The target is L-rhamnose mutarotase from the Terrabacteria group, with this sequence: MGFTMSKNVVVRKAYVLSLRDGALKEYVHWHQNIWPELLQKIKEEGIAEVSLYEAAPLIFLYSEIRDPDSWKRLWESEIHKRWGEEIMSPMMEYDADGLVISQELNEIWHLEN

The starting binder is a nanobody: EVQLVESGGGVVQPGRSLRLSCAASGFTISSYNMHWVRQAPGKGLEWIGNIFVKGFTVYNPSLKSLVTISRDDSTNTLYLQMNSLRAEDTAIYYCARASFVNGPLRRYYYDYWGKGTLVTVSS

Modelled complex:
């Protein structure tokens, strides 16, 4: 009987974000140099996997989370607020309400082998 | 005690410019994201823009060419410069202090507001 590895992932989440013109290099740099405290918090809140893909000015985020509220708890944390205010905010594009231009994406197909 | 006091409103002719001030007390203005919002008669709140802790500014895309936000840390004062004023810019203008960071969560939180200053643009 072979060992079957079940993923402890509750939800897959994907988003598209918009960068301000010319921000891609800095955006990549900072994701290659994420603060260690933030990386630890990401793990603690149950965010199992995150991938970022660029088609500038668009950034596509794919994630697998262990708890439906994992992202919410991360985004409300003090370390993430500092990261947002100090590092990310100058690179993002904002809508008419002053919010980062973003959209949660609908999953239309998934294959698990 | 945290206070925000707007001033500089009044009656102004279309096409003119106006600078609003927001005097902050009880906190250091450069330690917070500071916003300008407005409310036209019978309408909801409209975000104008903000200045981040590090000094970067962002604006409502529909107003970007008409407004400039600045801050004088030595006087603890936030400013809104408005140019080429139109009748549709008639509104009560508020400054506000924000506590949340924007992100995929799409949330913000204003913990203190001024009382507002009325700008009336009429011929």
């Amino acid at each position: 009987m072979g060992f079957t590895m079940s993923k402890n992932v509750v939800v897959r989440k994907a988003y598209v974000l918009s960068l301000r013109d010319g921000a891609l290099k800095e955006y990549v740099h900072w994701h290659q140099n994420i603060w260690p405290e933030l990386l630890q918090k990401i793990k603690e809140e149950g965010i199992a996997e995150v991938s970022l893909y660029e088609a500038a000015p668009l950034i596509f985020l794919y994630s697998e989370i262990r708890d439906p509220d994992s992202w919410k708890r991360l985004w409300e944390s003090e370390i993430h607020k500092r990261w947002g205010e100090e590092i990310m905010s100058p690179m993002m594009e904002y809508d008419a309400d002053g919010l980062v231009i973003s959209q949660e994406l609908n999953e239309i197909w998934h294959l698990e082998n | 005690e945290v206070q925000l006091v707007e001033s500089g409103g009044g009656v102004v002719q279309p096409g003119r410019s106006l600078r609003l001030s927001c005097a902050a007390s009880g906190f250091t203005i450069s330690s917070y994201n500071m916003h300008w919002v407005r409310q036209a008669p019978g309408k909801g709140l409209e975000w104008i823009g903000n200045i981040f802790v590090k000094g970067f500014t962002v604006y409502n895309p529909s107003l970007k060419s008409l407004v400039t936000i600045s801050r004088d840390d030595s006087t603890n004062t936030l400013y809104l410069q408005m140019n080429s004023l139109r009748a549709e810019d008639t509104a009560i203008y508020y400054c506000a202090r924000a506590s949340f960071v924007n992100g995929p969560l799409r949330r913000y939180y204003y913990d203190y507001w001024g009382k507002g200053t009325l700008v009336t643009v009429s011929s």

The site spans a helical stretch of the target from Trp75 to Pro90, a loop running through Tyr94 to Val100, and nearby residues such as Tyr15 and Arg20. At the start, the binder's CDR2 lies against target Arg20, Glu86, Ser89, Pro90 and Tyr94, its framework meets Ala96 to Gly98, and its CDR3 reaches Tyr15, Trp75 and Lys81. Numbering is sequential along each chain and follows no antibody scheme. All structures and outcomes here are computed predictions, untested by experiment.

Problem: Would N102F with R107Y, both in CDR3, be a gain or a loss for binding to the target?

Solution: A large predicted gain. Binder Asn102 has no stable partner, whereas Phe102 nestles among target His80, Gly84, Met88, Met92 and Val100. Binder Arg107 only grazes target Leu99, while Tyr107 hydrogen bonds to target Glu76. Filling a mostly hydrophobic pocket is a plausible reason, though this step cannot separate the changes. Both carry forward.

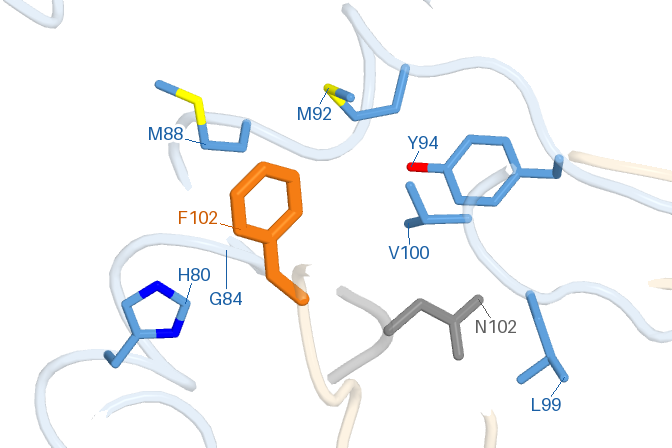
N102F is shown near target His80, Met88, Met92 and Val100, with the old side chain gray, the new one orange and target residues blue. The close-ups each come from a single predicted structure, whose polar contacts are dashed; some don't hold up in repeat predictions, and the text doesn't count them.

Problem: Explain what F52N, in CDR2, does to binding.

Solution: It severely impairs predicted binding. Binder Phe52 rests against target Glu85, Ser89 and Tyr94, and with asparagine the binder cannot be placed reliably. A small polar amide probably cannot replace the ring's broad surface. Phe52 stays.

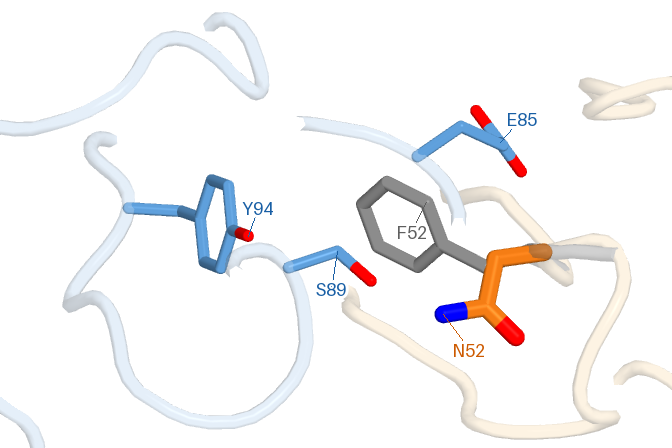
F52N is overlaid on the earlier pose, beside target Glu85, Ser89 and Tyr94.

Problem: Predict the effect of Y108I, in CDR3, on complex formation.

Solution: Complex formation is predicted to be favoured. Binder Tyr108 touches target Gly98 and Leu99 and hydrogen bonds to the Gly98 backbone. Isoleucine gives up that bond but keeps both contacts, suggesting that a compact hydrophobic side chain suits this loop better. Y108I joins the best design so far.

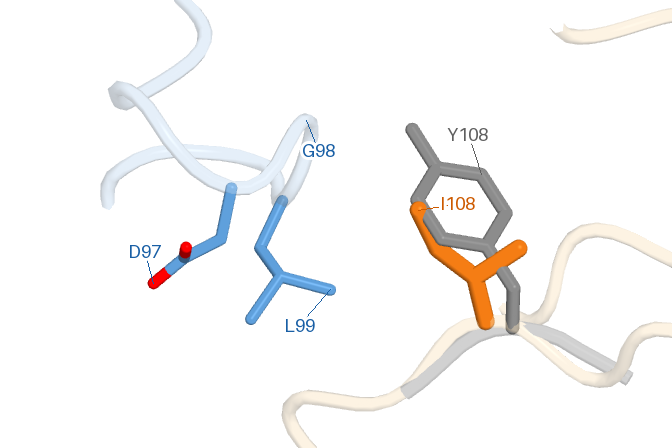
Y108I is shown beside target Asp97, Gly98 and Leu99.

Problem: Describe how predicted affinity responds to F52R with V53G in CDR2.

Solution: Predicted affinity falls sharply, and no dependable pose emerges. Arginine puts a flexible, charged chain where binder Phe52 meets target Tyr94. Glycine removes the side chain of binder Val53, which lies against target Glu85, and may loosen the backbone that bonds to it. Either could contribute, and neither is kept.

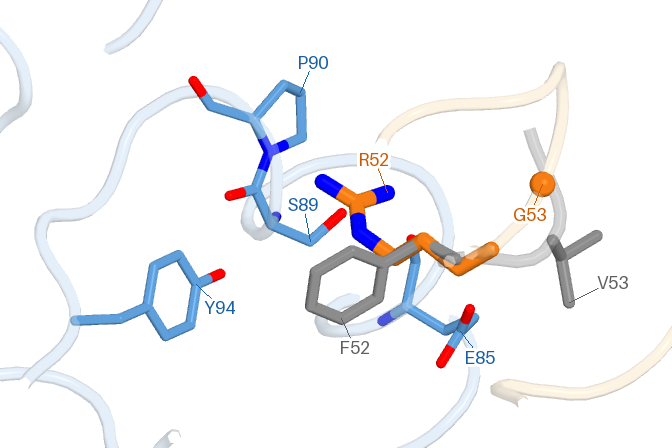
F52R and V53G are overlaid on the earlier pose, near target Glu85, Ser89, Pro90 and Tyr94.

Problem: So if I introduce G103N and P104W into CDR3, does binding go down?

Solution: Yes, it is predicted to drop. Binder Gly103 brushes target Trp75 and Ser102, while Asn103 finds no lasting contact. Binder Trp104 keeps the proline's contacts with target Tyr15 and Trp75 and adds Leu17 and Ser102. The wider contact does not pay, perhaps because glycine and proline shape the loop. Both original residues stay.

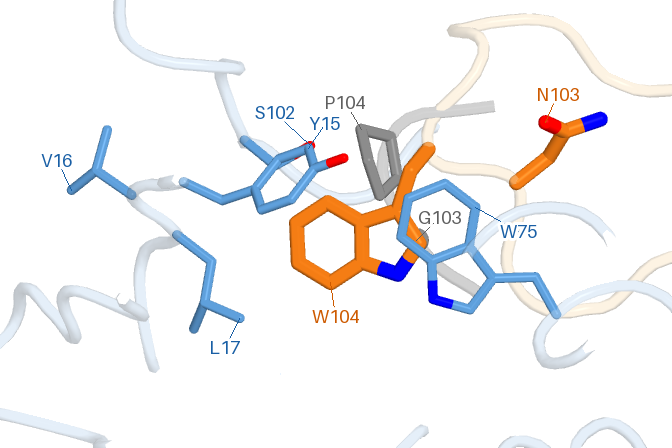
G103N and P104W are shown with target Tyr15, Leu17, Trp75 and Ser102.

Problem: Would F52S in CDR2 with P104L in CDR3 be a gain or a loss?

Solution: A large predicted loss, leaving the binder's placement uncertain. The changes remove both the binder ring on target Tyr94 and the rigid proline on target Tyr15 and Trp75. Given F52N, losing the ring may be enough, so leucine's own effect is unknown. Both changes are dropped.

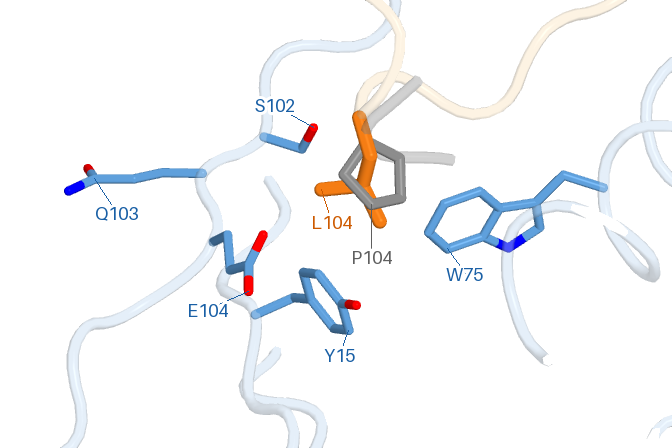
P104L is shown near target Tyr15, Trp75 and Ser102.

Problem: Explain what V101I, in CDR3, does to binding.

Solution: It leaves predicted binding about the same. Binder Val101 leans on target Trp75, and the longer isoleucine also reaches target Lys81. Either branched hydrophobic residue appears adequate, and Val101 remains.

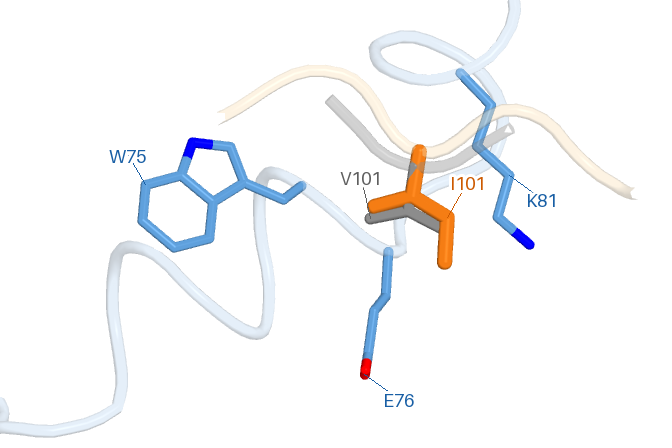
V101I is shown with target Trp75, Glu76 and Lys81.

Problem: Predict the effect of S99V with Y107E, both in CDR3, on complex formation.

Solution: Complex formation is predicted to be favoured. Binder Val99 settles against target Lys81, which serine hardly reaches. Binder Glu107 loses the tyrosine's hydrogen bond to target Glu76 and only skims target Leu99. Nearby, binder Phe100 gains contact with target Gly84 and Glu85, while some other contacts go. The loop may sit better against the helix, but neither change can take the credit alone. Both carry forward.

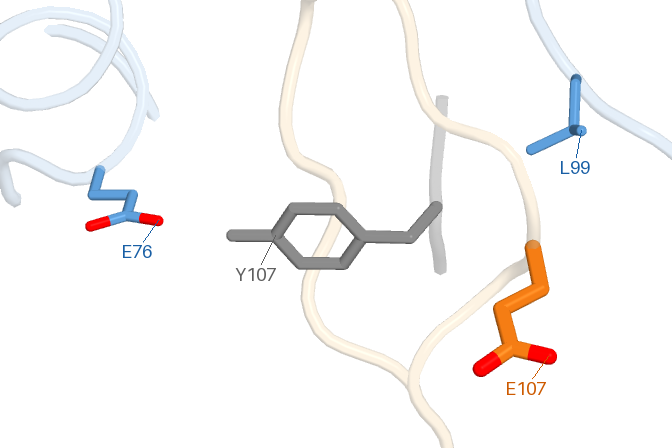
Y107E is shown with target Glu76 and Leu99.

Problem: Describe how predicted affinity responds to F56D in CDR2.

Solution: Predicted affinity falls steeply. Binder Phe56 lies across target Arg20 and Pro90, whereas aspartate scarcely reaches Arg20 and forms no salt bridge. Binder Asn33 and Val53 also lose their hydrogen bonds to target Glu85. This patch seems to need a broad nonpolar face more than an opposite charge, and Phe56 stays.

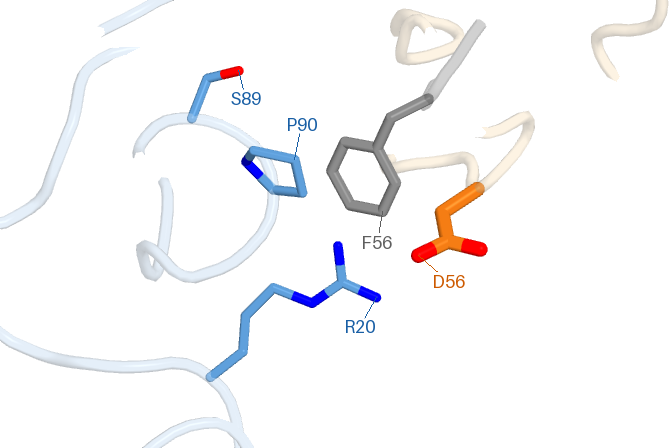
F56D is shown beside target Arg20, Ser89 and Pro90.

Problem: If I introduce L105F and I108Y into CDR3, does binding go down?

Solution: Yes, modelled binding drops. Binder Leu105 grazes target Leu99, while Phe105 meets target Trp75. Binder Tyr108 keeps the contacts with target Gly98 and Leu99 and regains its backbone hydrogen bond. Reversing the favourable Y108I may explain the decline, although the contacts alone do not. Neither change is kept.

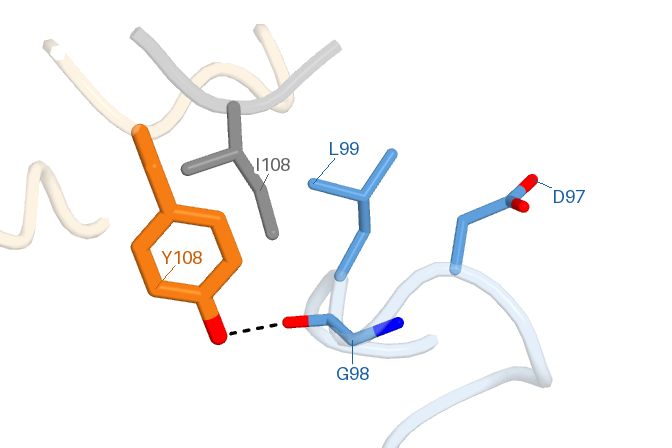
I108Y is shown beside target Asp97, Gly98 and Leu99.

Problem: Would N33T in CDR1 with F100Y in CDR3 be a gain or a loss?

Solution: A predicted loss. Binder Thr33 preserves the asparagine's hydrogen bond to target Glu85. Binder Tyr100 trades the phenylalanine's packing against target Gly84, Glu85, Tyr94 and Val100 for a hydrogen bond to the target Gly98 backbone. Satisfying the hydroxyl may draw the ring out of its seat, though N33T could also matter. Both are set aside.

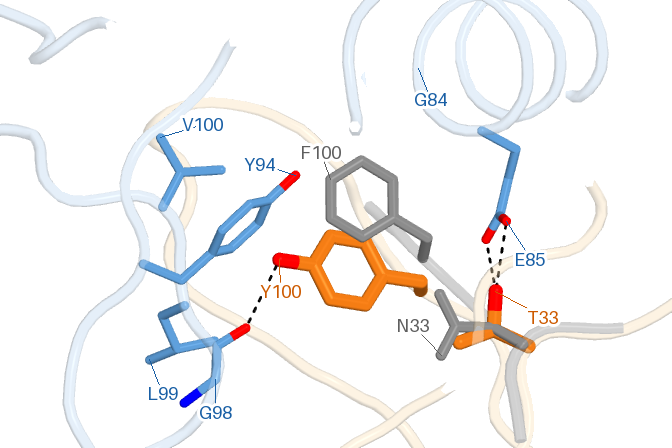
F100Y and N33T are shown with target Gly84, Glu85, Tyr94, Gly98 and Val100.

Problem: Explain what K54Q with F56H, both in CDR2, does to binding.

Solution: The pair greatly impairs predicted binding. Binder Lys54 lies against target Glu86, while Gln54 hydrogen bonds to target Ser89 and the Glu85 backbone. Binder His56 retains target Pro90 but loses Arg20. The new bonds apparently cannot make up for a smaller, more polar ring and the loss of a positive charge near two glutamates. Neither change is kept.

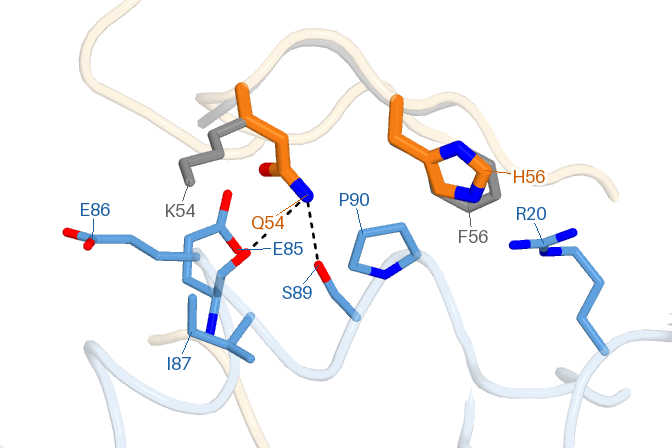
K54Q and F56H are shown with target Arg20, Glu85, Glu86, Ser89 and Pro90.

Problem: Predict the effect of V53H in CDR2 with V99D in CDR3 on complex formation.

Solution: It is predicted to be essentially unaffected. Binder His53 touches target Glu85 as valine does and keeps the hydrogen bond, which comes from the binder's backbone. Binder Asp99 stays against target Lys81 and adds a salt bridge, whose benefit may be offset by the cost of shedding water. The best design so far keeps both valines.

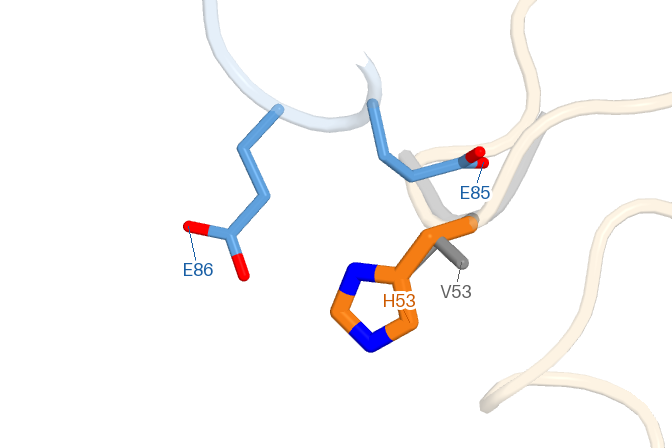
V53H is shown beside target Glu85 and Glu86.

Problem: Describe how predicted affinity responds to K54Q with V58K in CDR2.

Solution: Predicted affinity falls a long way, with no trustworthy pose to inspect. The changes remove the charge of binder Lys54 beside target Glu86 and put a charge where binder Val58 meets target Tyr94. Either could be a poor match, and both are discarded.

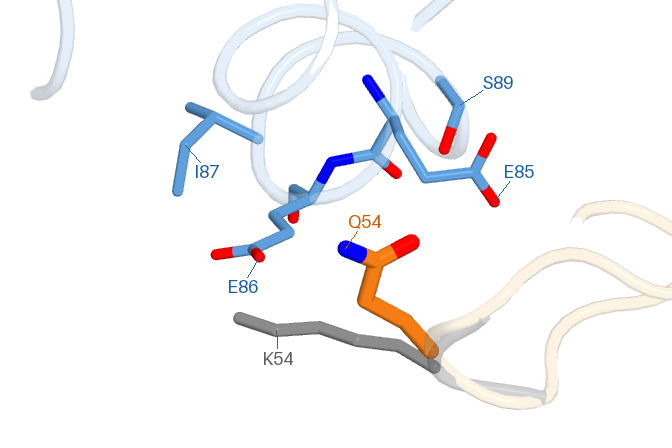
K54Q is overlaid on the earlier pose, near target Glu85, Glu86 and Ser89.

Problem: So if I introduce T57L in CDR2 and I108S in CDR3, does binding go down?

Solution: Yes, it is expected to drop heavily. Binder position 57 makes no consistent target contact with either residue. Binder Ser108 only brushes target Leu99, where isoleucine covers both Gly98 and Leu99. Lost hydrophobic packing is the likelier cause, though Leu57 could disturb its own loop. Neither carries forward.

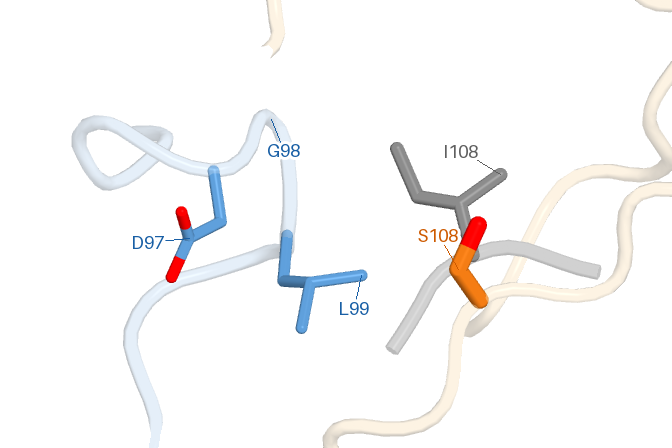
I108S is shown beside target Asp97, Gly98 and Leu99.

Problem: Would V101A with I108Y, both in CDR3, be a gain or a loss?

Solution: A large predicted loss. Binder Ala101 gives up the valine's contact with target Trp75 and just grazes target Val100. Binder Tyr108 leaves target Gly98 and Leu99 to hydrogen bond with target Lys72. CDR3 thus loses packing in two places, which may explain the size of the fall. Val101 and Ile108 stay.

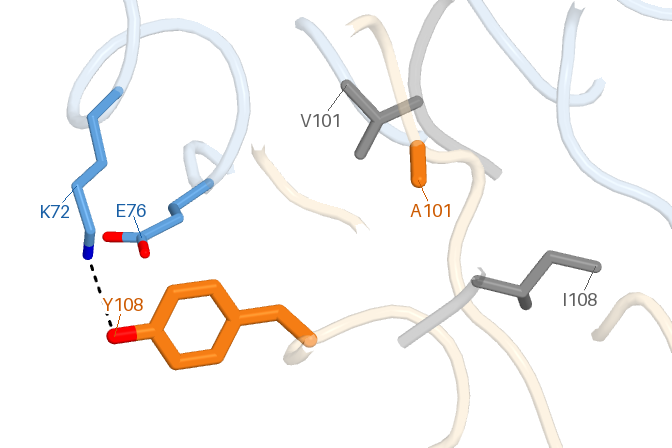
I108Y and V101A are shown with target Lys72 and Glu76, the earlier binder overlaid on the new pose.

Problem: Explain what N33L in CDR1 with F52S in CDR2 does to binding.

Solution: The pair strongly impairs predicted binding. Binder Leu33 touches target Ser89 but cannot make the asparagine's hydrogen bond to Glu85. Binder Ser52 loses target Tyr94 and only skims Glu85, Ser89 and Pro90, and the binder shifts on the target. This fits the other steps that remove Phe52, though Leu33 may add to the cost. Both changes are dropped.

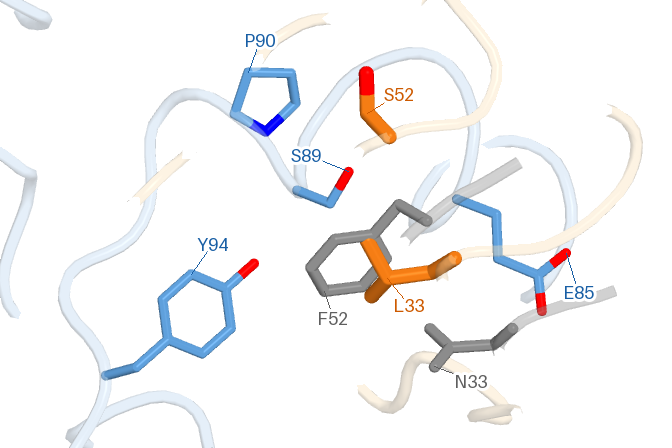
F52S and N33L are shown with target Glu85, Ser89, Pro90 and Tyr94.

Problem: Predict the effect of F102V, in CDR3, on complex formation.

Solution: Complex formation is predicted to be strongly disfavoured. Binder Phe102 contacts target His80, Met92 and Val100, and its backbone hydrogen bonds to target Trp75. Valine reaches only target His80 and Met88. Binder Arg106 gains contacts, including a salt bridge to target Asp95, without making up the difference. This single change suggests that the pocket needs size as well as hydrophobicity. Phe102 stays.

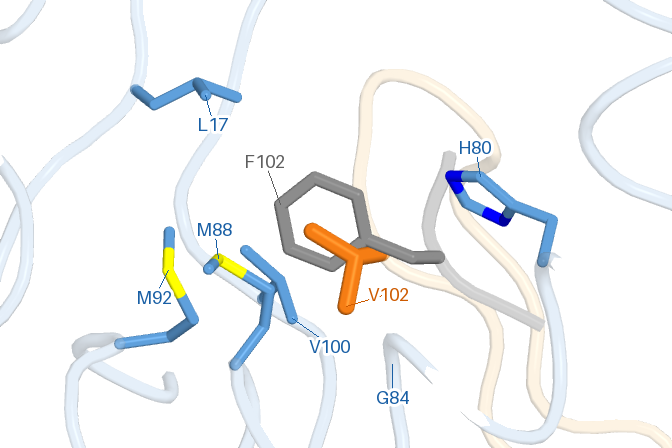
F102V is shown among target His80, Met88, Met92 and Val100.

The best design overall comes from step 8 and carries S99V, N102F, R107E and Y108I relative to the start. It is predicted to bind far better than the starting nanobody, with moderate confidence in the modelled interface.

Its sequence is: EVQLVESGGGVVQPGRSLRLSCAASGFTISSYNMHWVRQAPGKGLEWIGNIFVKGFTVYNPSLKSLVTISRDDSTNTLYLQMNSLRAEDTAIYYCARAVFVFGPLREIYYDYWGKGTLVTVSS

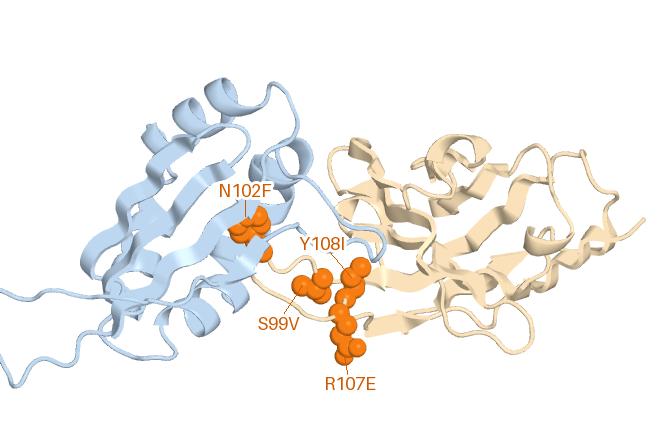
The final complex shows the target in pale blue and the binder in pale orange, with side chains that differ from the start as orange spheres.

The predictions favour a binder built around phenylalanine rings: Phe52 on target Ser89 and Tyr94, Phe56 across target Arg20 and Pro90, and Phe102 among target His80, Met92 and Val100. They also favour aliphatic Ile108 against target Gly98 and Leu99. Paired changes give less direct support for binder Phe100, a branched hydrophobic residue at 101, Val58, the Gly103 and Pro104 pair, and positively charged Lys54 beside target Glu86. Hydrogen bonds from binder Asn33 and the Val53 backbone to target Glu85 complete the interface, along with untested framework contacts from Trp47, Asn60 and Pro61.

Binder positions 53, 99 and 107 appear more accommodating. The predictions argue against shrinking the hydrophobic anchors, making them polar or charged, or giving up their packing for an extra hydrogen bond.